Mutational analysis of a minibinder against a bacterial ParE-like toxin domain

A tryptophan, next to a methionine on one of the target's strands, marked the binding site on this bacterial ParE-like toxin domain-containing protein. The site also took in the N-terminal strand and several basic side chains. All structures and binding outcomes described here were computed, and none was tested by experiment.

Target sequence: MAIISLPTKRFWKCYWNLPGKIRTLADNSYKLWKEDPFHPSLKFEEIRPDIWRIKIGYRYRAIAKRYDNSVVWMWIGSHEDYNKLLGRV

Starting binder, 91 residues: DLEEVLEKLFEAVEENPEARELFEAYKERGVPTEEELIELFEAAEGDPDRVKRIIDKLIKEAGLSVERVFKIIVDYIDPDGEFEKILPELQ

The predicted pose of the binder on its target:
Amino acid sequence: MAIISLPTKRFWKCYWNLPGKIRTLADNSYKLWKEDPFHPSLKFEEIRPDIWRIKIGYRYRAIAKRYDNSVVWMWIGSHEDYNKLLGRV
Amino acid sequence: DLEEVLEKLFEAVEENPEARELFEAYKERGVPTEEELIELFEAAEGDPDRVKRIIDKLIKEAGLSVERVFKIIVDYIDPDGEFEKILPELQ
Repeated sequence: MAIISLPTKRFWKCYWNLPGKIRTLADNSYKLWKEDPFHPSLKFEEIRPDIWRIKIGYRYRAIAKRYDNSVVWMWIGSHEDYNKLLGRV
Repeated sequence: DLEEVLEKLFEAVEENPEARELFEAYKERGVPTEEELIELFEAAEGDPDRVKRIIDKLIKEAGLSVERVFKIIVDYIDPDGEFEKILPELQ
């Protein structure tokens, strides 16, 4: 159960750079995440120590820092950019 | 709700010169004490009763340590440093 969930300024900057349809999809994914963080469609999974990822449709991802009762959303962007962040070029 | 209150508070920390100065000093020195965290929030918010309620919600109700609360603030205000530290491959 996540008690504190905070999107950062960087997250919002990335969010507003998304296509409008993707922002709507992100809004829906976040709503689902708040209701059921481990819903299978979200793939909310740890990818590095304390770094978690969700899927936003097929082509987008969001990254959060999670520790105990806090989740801080750091970034949102395309799957391609996500792979670059992870060094999966 | 608490998340909305926190977003406004942390934005005020970033925008208020006195609060920002305290934030930068604590960030350089390391983890603040609870009293120092309260001082930071009061500089940004101004209402001691609201600050007390926020601190109680974060520490007493949510079970966060002062250290964790401060790290959330750092991640919120200055995420580039934390983000690059964790995912350096983009440097």

The binder engaged the target mainly through helices 1, 5 and 6. A script chose the mutations, and each mutant was compared with its parent, the best design up to that point. Mutations always refer to the binder, and target residues are identified as such.

Mutant 1 combined p.Leu6Tyr, p.Glu7Trp and p.Ala62Asn. In helix 1, Leu6 had packed against target Leu6 and Glu7 had grazed the same strand, while the backbone of Ala62, in helix 4, had hydrogen-bonded to target Asn69. With these mutations, predicted affinity fell. No reliable binding arrangement emerged. The neighbouring aromatic rings may have crowded the strand, although no mutation was isolated.

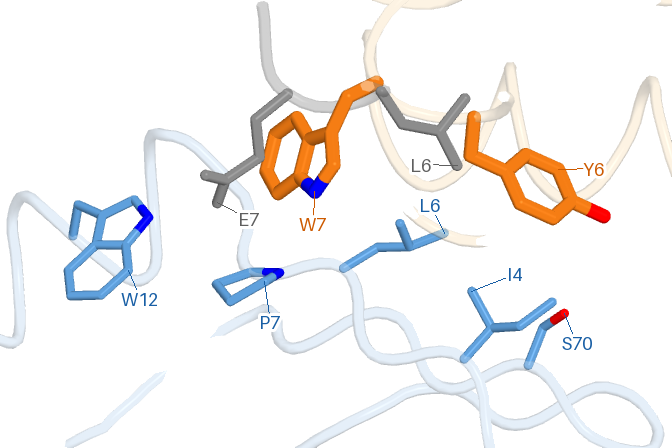
Mutations p.Leu6Tyr and p.Glu7Trp near target Ile4, Leu6, Pro7 and Trp12, with old side chains in gray, new ones in orange and target residues in blue. Only one of the repeated predictions is pictured each time, with dashes for its possible hydrogen bonds; the discussion ignores those that don't recur across predictions.

Mutant 2 carried p.Leu2Asn, p.Phe10Trp and p.Glu82Asp. Leu2 and Phe10 had rested on target Ile4 and Leu6, respectively, and Glu82, in helix 6, had formed a salt bridge with target Lys65. Predicted affinity was severely compromised, and the binder could not be placed with confidence. Added polarity, extra bulk or the shorter reach of aspartate could each have contributed.

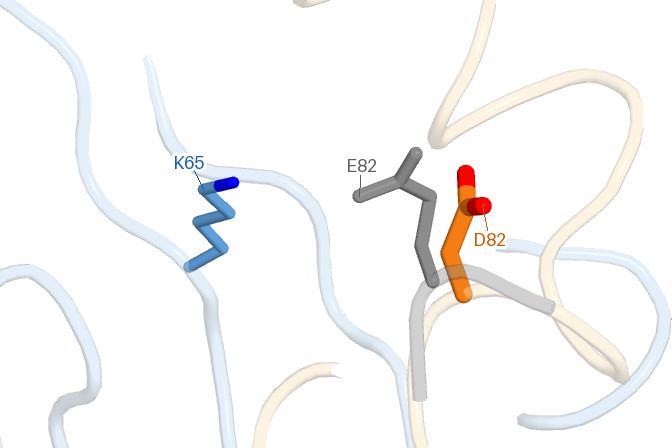
Mutation p.Glu82Asp beside target Lys65.

Mutant 3 paired p.Leu6Gly with p.Asp80Ala. Leu6 had lain against target Leu6, and Asp80, in helix 6, had been salt-bridged to target Arg10. With both in place, modelled binding dropped sharply and the complex became uncertain. The pair removed a hydrophobic side chain and a complementary charge, and glycine may also have loosened helix 1.

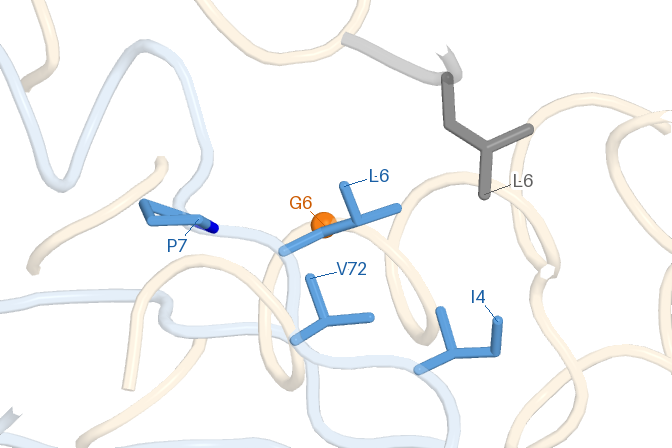
Mutation p.Leu6Gly, overlaid on the parent's pose, near target Ile4, Leu6, Pro7 and Val72.

Mutant 4 carried p.Leu64Asn alone, in the loop between helices 4 and 5, where leucine had only brushed target Ile4. Per the model, the mutation probably lowered affinity greatly, and no dependable pose was found. So marginal a contact did not explain the loss. The leucine may instead have supported the binder's own fold.

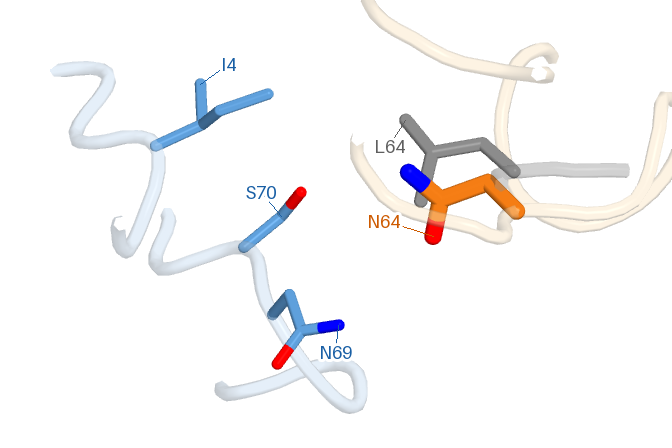
Mutation p.Leu64Asn near target Ile4, Asn69 and Ser70.

Mutant 5 combined p.Glu14Arg, p.Ala62Arg and p.Pro79Glu. Glu14 had formed a salt bridge with target Lys9, Ala62 had made its backbone bond to target Asn69, and Pro79, in helix 6, had leaned on target Arg10. There was reason to expect stronger binding, and this mutant became the parent. Glu79 hydrogen-bonded to target Thr8 and to the backbone of target Lys9 and Arg10. Arg62 packed on target Ile4, while Arg14 placed a like charge near target Lys9. An acid suited to this basic patch plausibly outweighed that repulsion, but the mutations were not separated.

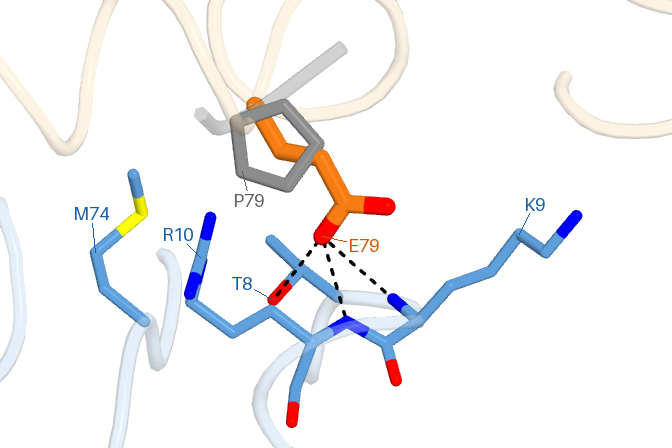
Mutation p.Pro79Glu with target Thr8, Lys9, Arg10 and Met74.

Mutant 6 carried p.Glu82Lys, at the glutamate paired with target Lys65. The swap yielded a weaker predicted binder. Lys82 found no lasting partner, and Glu79 lost its bond to target Thr8. A new salt bridge between Glu84 and target Arg10 apparently did not make up for reversing the charge opposite a lysine.

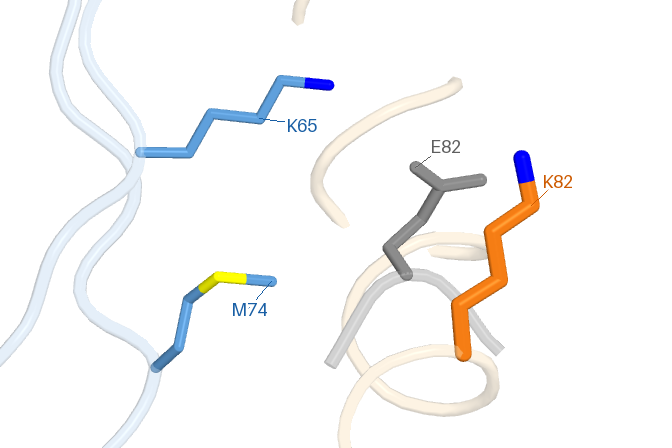
Mutation p.Glu82Lys near target Lys65 and Met74.

Mutant 7 carried p.Lys71Leu in helix 5, where lysine had packed against target Tyr67. Predicted affinity stayed about where it was, and the parent was retained. Leucine kept the contact, suggesting that the tyrosine needed a stretch of hydrocarbon more than a positive charge.

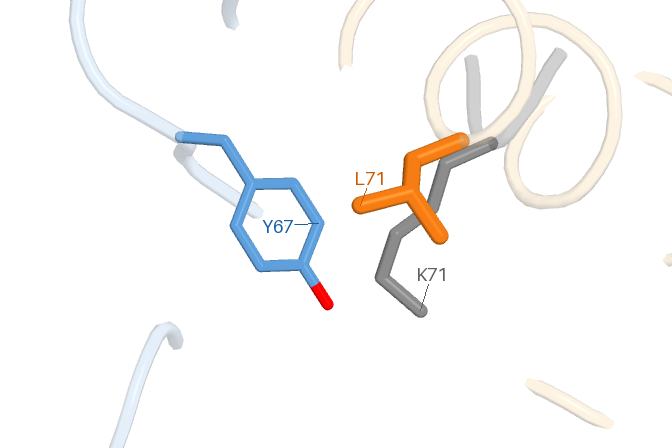
Mutation p.Lys71Leu against target Tyr67.

Mutant 8 paired p.Glu11Met with p.Lys71Glu. Glu11, in helix 1, had made glancing contact with target Lys9, and Lys71 had rested on target Tyr67. Affinity was predicted to be compromised. Met11 made no persistent contact, and Glu71 stayed on the tyrosine, but packing on target Leu6, Ser70 and Val72 was reduced elsewhere. Removing an acid near target Lys9, or adding one near the loop bearing target Asp68, may have been unfavorable.

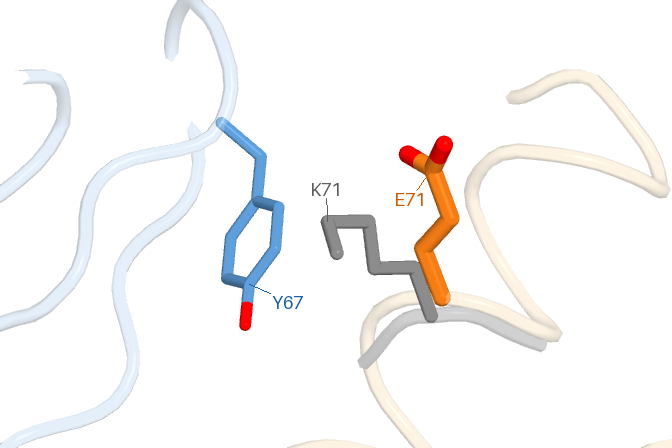
Mutation p.Lys71Glu beside target Tyr67.

Mutant 9 carried p.Arg62Asn, replacing an arginine that had packed on target Ile4. With asparagine in place, modelled binding stayed roughly level, and the parent was kept. The contact persisted, so arginine's length and charge seemed dispensable. This also suggested that asparagine here had not been the main liability in mutant 1, although the parents differed.

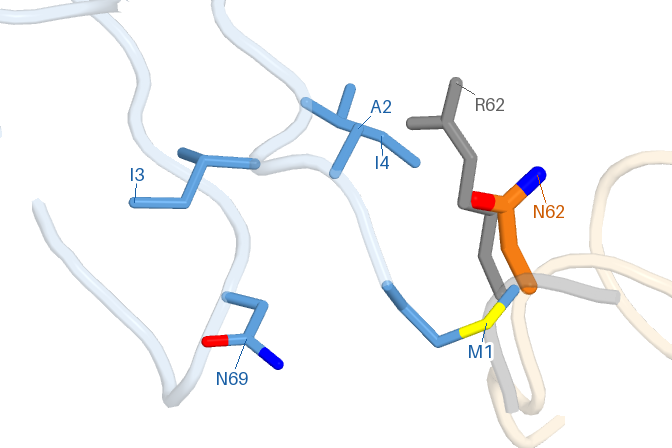
Mutation p.Arg62Asn near target Met1, Ala2, Ile3, Ile4 and Asn69.

Mutant 10 paired p.Glu7Ser with p.Arg68Gln. Glu7 had packed on target Leu6, and Arg68, in helix 5, had lain against target Tyr67 while forming a salt bridge with target Asp68. Per the model, the pair probably left affinity much the same, and it was not adopted. Ser7 scarcely reached the strand, but Gln68 hydrogen-bonded to target Asn69, and Leu64 settled against that residue too. The new contacts may have offset the lost ones.

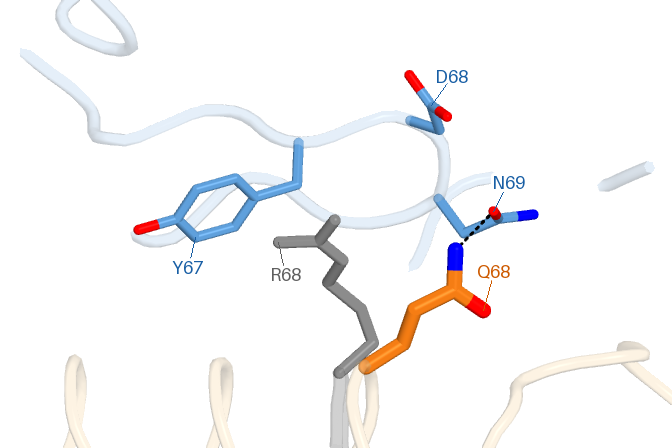
Mutation p.Arg68Gln with target Tyr67, Asp68 and Asn69.

Mutant 11 paired p.Glu3Tyr with p.Glu79Ser. Glu3, in helix 1, had hydrogen-bonded to the backbone of target Ser5, and Glu79 had bonded to target Thr8, Lys9 and Arg10. Binding was expected to be far weaker, and no trustworthy complex was obtained. Serine lacked the reach and charge of glutamate, and tyrosine may have been too bulky for the strand edge. Either could have been responsible.

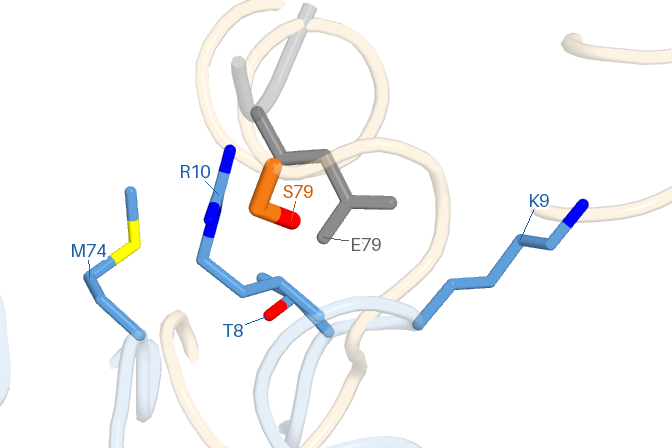
Mutation p.Glu79Ser, overlaid on the parent's pose, with target Thr8, Lys9, Arg10 and Met74.

Mutant 12 paired p.Arg68Met with p.Phe83Glu. Arg68 had engaged target Tyr67 and Asp68, and Phe83, in helix 6, had nestled among target Arg10, Met74, Trp75 and Leu85. The binder ended up weaker in the prediction, with no well-defined placement. Since mutant 10 had tolerated losing Arg68, a carboxylate on this largely hydrophobic patch was the likelier cause.

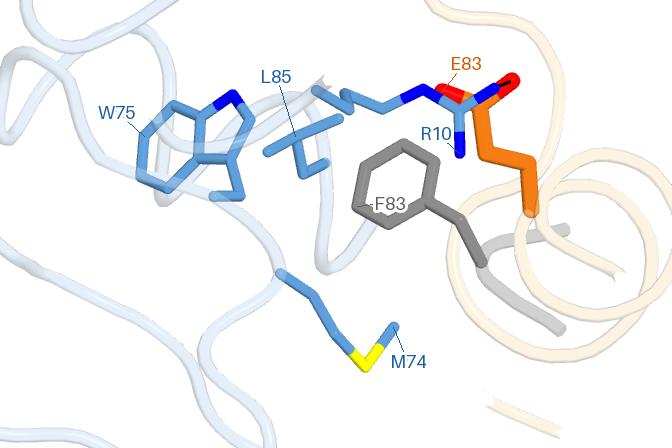
Mutation p.Phe83Glu among target Arg10, Met74, Trp75 and Leu85.

Mutant 13 paired p.Asp75Ala with p.Ile86Met. Asp75, in helix 5, had made a salt bridge with target Lys65, a hydrogen bond to target Tyr67 and contact with target Val72. Ile86, in helix 6, had packed on target Ile51 and Met74, with a backbone bond to target Arg48. Predicted affinity rose, and the mutant became the parent. Ala75 still packed on target Tyr67 and Val72, and Met86 lay across target Ile51, Ile63 and Lys65. Alanine may have avoided burying a charge, and flexible methionine may have fitted the strands better, but their shares were unresolved.

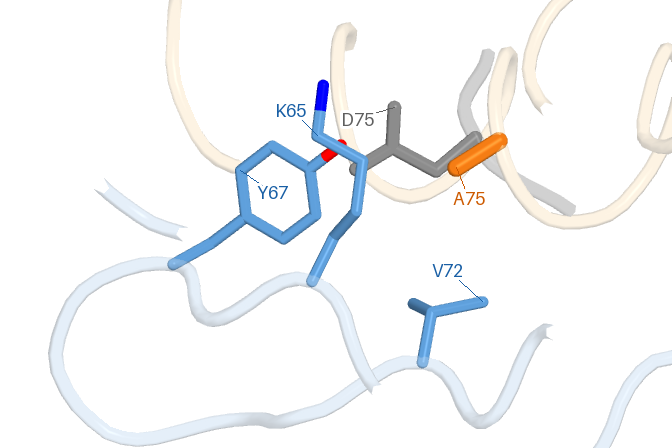
Mutation p.Asp75Ala near target Lys65, Tyr67 and Val72.

Mutant 14 carried p.Ile72Thr in helix 5, where isoleucine had packed on target Tyr67 and Ser70. Predicted affinity improved, and the mutation was carried forward. Thr72 hydrogen-bonded to target Ser70, and Glu79 regained bonds to target Thr8 and Lys9. Threonine probably suited the site because it kept a branched shape while offering the serine a polar partner.

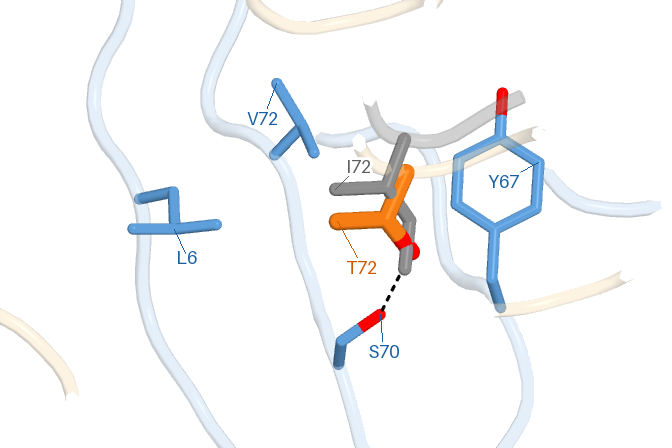
Mutation p.Ile72Thr with target Leu6, Tyr67, Ser70 and Val72.

Mutant 15 carried p.Tyr76Met in helix 5, where tyrosine had rested on target Leu6. With methionine in place, computed binding fell steeply. Met76 nevertheless touched target Leu6, Pro7, Thr8 and Val72, so the contacts did not account for the decline. The rigid ring may have provided a fit that a flexible chain could not.

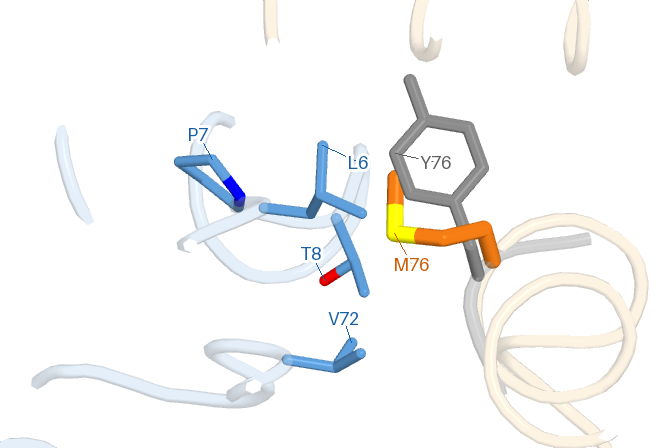
Mutation p.Tyr76Met among target Leu6, Pro7, Thr8 and Val72.

Mutant 16 paired p.Glu7Ile with p.Phe10Leu, at positions that had both packed on target Leu6. Per the model, the pair probably lowered affinity substantially. Both replacements kept that contact, and Ile7 also reached target Pro7, but hydrogen bonds from Glu3 to target Ser5 and from Arg62 to target Asn69 disappeared. The altered shapes may have shifted helix 1 along the strand.

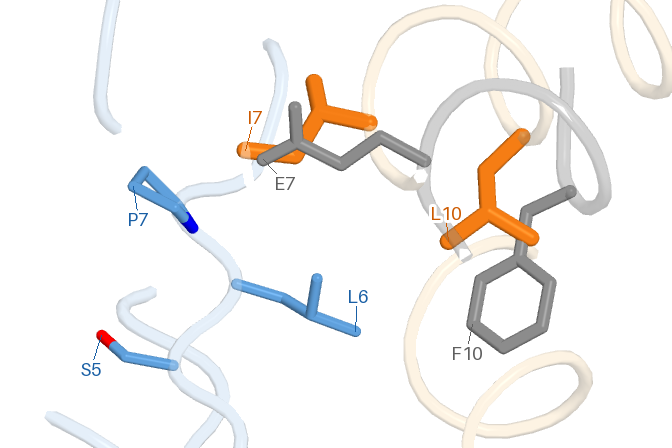
Mutations p.Glu7Ile and p.Phe10Leu along target Ser5, Leu6 and Pro7.

Mutant 17 combined p.Glu3Pro, p.Glu61Arg and p.Gln91Asn. Glu3 had packed on target Ile4 and Ser5 and bonded to the latter's backbone. Glu61, in helix 4, had lacked a regular partner, and the terminal Gln91 had skimmed target Arg48 and the target's C-terminal region. There was reason to expect much weaker binding. Pro3 only grazed the strand, and neither Arg61 nor Asn91 held a contact. Proline's inability to form the hydrogen bond was the most plausible cause, though it was not tested alone.

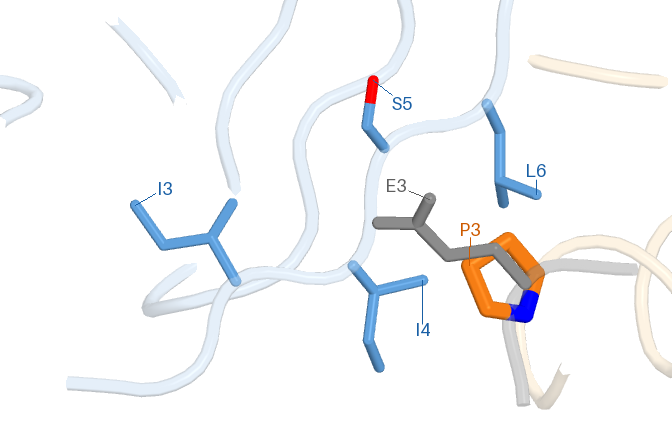
Mutation p.Glu3Pro beside target Ile3, Ile4, Ser5 and Leu6.

Mutant 18 paired p.Glu3Ser with p.Arg62Ala, a return to the starting residue. Glu3 had bonded to the backbone of target Ser5, and Arg62 had packed on target Ile4 and bonded to target Ala2 and Asn69. The swap produced a stronger predicted binder, which was adopted. Ser3 kept the bond to target Ser5, and Ala62 kept the contacts with target Ile4 and Asn69. Leu2 packed on target Ile4 again, and Glu61 formed a main-chain hydrogen bond with target Ala2. The smaller side chains may together have let the target's N-terminus settle closer.

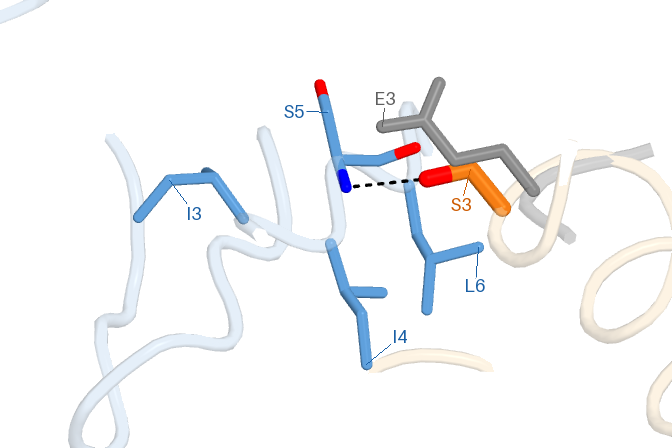
Mutation p.Glu3Ser beside target Ile3, Ile4, Ser5 and Leu6.

Mutant 18 was the best design overall, with a confidently modelled interface and predicted binding far better than at the start. It differed from the starting binder by p.Glu3Ser, p.Glu14Arg, p.Ile72Thr, p.Asp75Ala, p.Pro79Glu and p.Ile86Met.

Final binder: DLSEVLEKLFEAVRENPEARELFEAYKERGVPTEEELIELFEAAEGDPDRVKRIIDKLIKEAGLSVERVFKTIVAYIDEDGEFEKMLPELQ

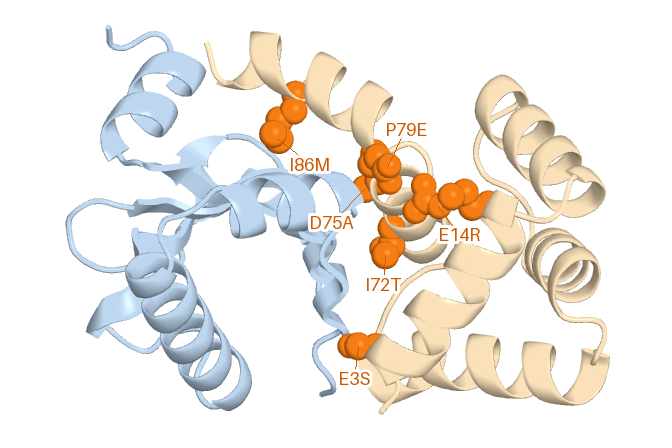
The whole final complex, with the target in pale blue, the binder in pale orange and side chains that differ from the start as orange spheres.

Overall, the predictions favored hydrophobic cover for the target's strands. Binder Leu2, Leu6, Phe10 and Tyr76 covered target Ile4 and Leu6, Phe83 lay on target Met74 and Trp75, and Met86 and Leu90 met target Ile51. Around this core they favored acids at binder positions 79, 80 and 82, facing target Lys9, Arg10 and Lys65. Small hydroxyl side chains at positions 3 and 72 suited the backbone of target Ser5 and the side chain of target Ser70, and alanine was accommodated at positions 62 and 75. Positions 62, 68 and 71 tolerated some variation.

The clearest changes to avoid, each tested alone, were asparagine for binder Leu64, methionine for Tyr76 and lysine for Glu82. Evidence from combined mutations also weighed against proline or tyrosine at position 3, reshaping the hydrophobic face of helix 1, and placing a charge at position 83, opposite the target's tryptophan.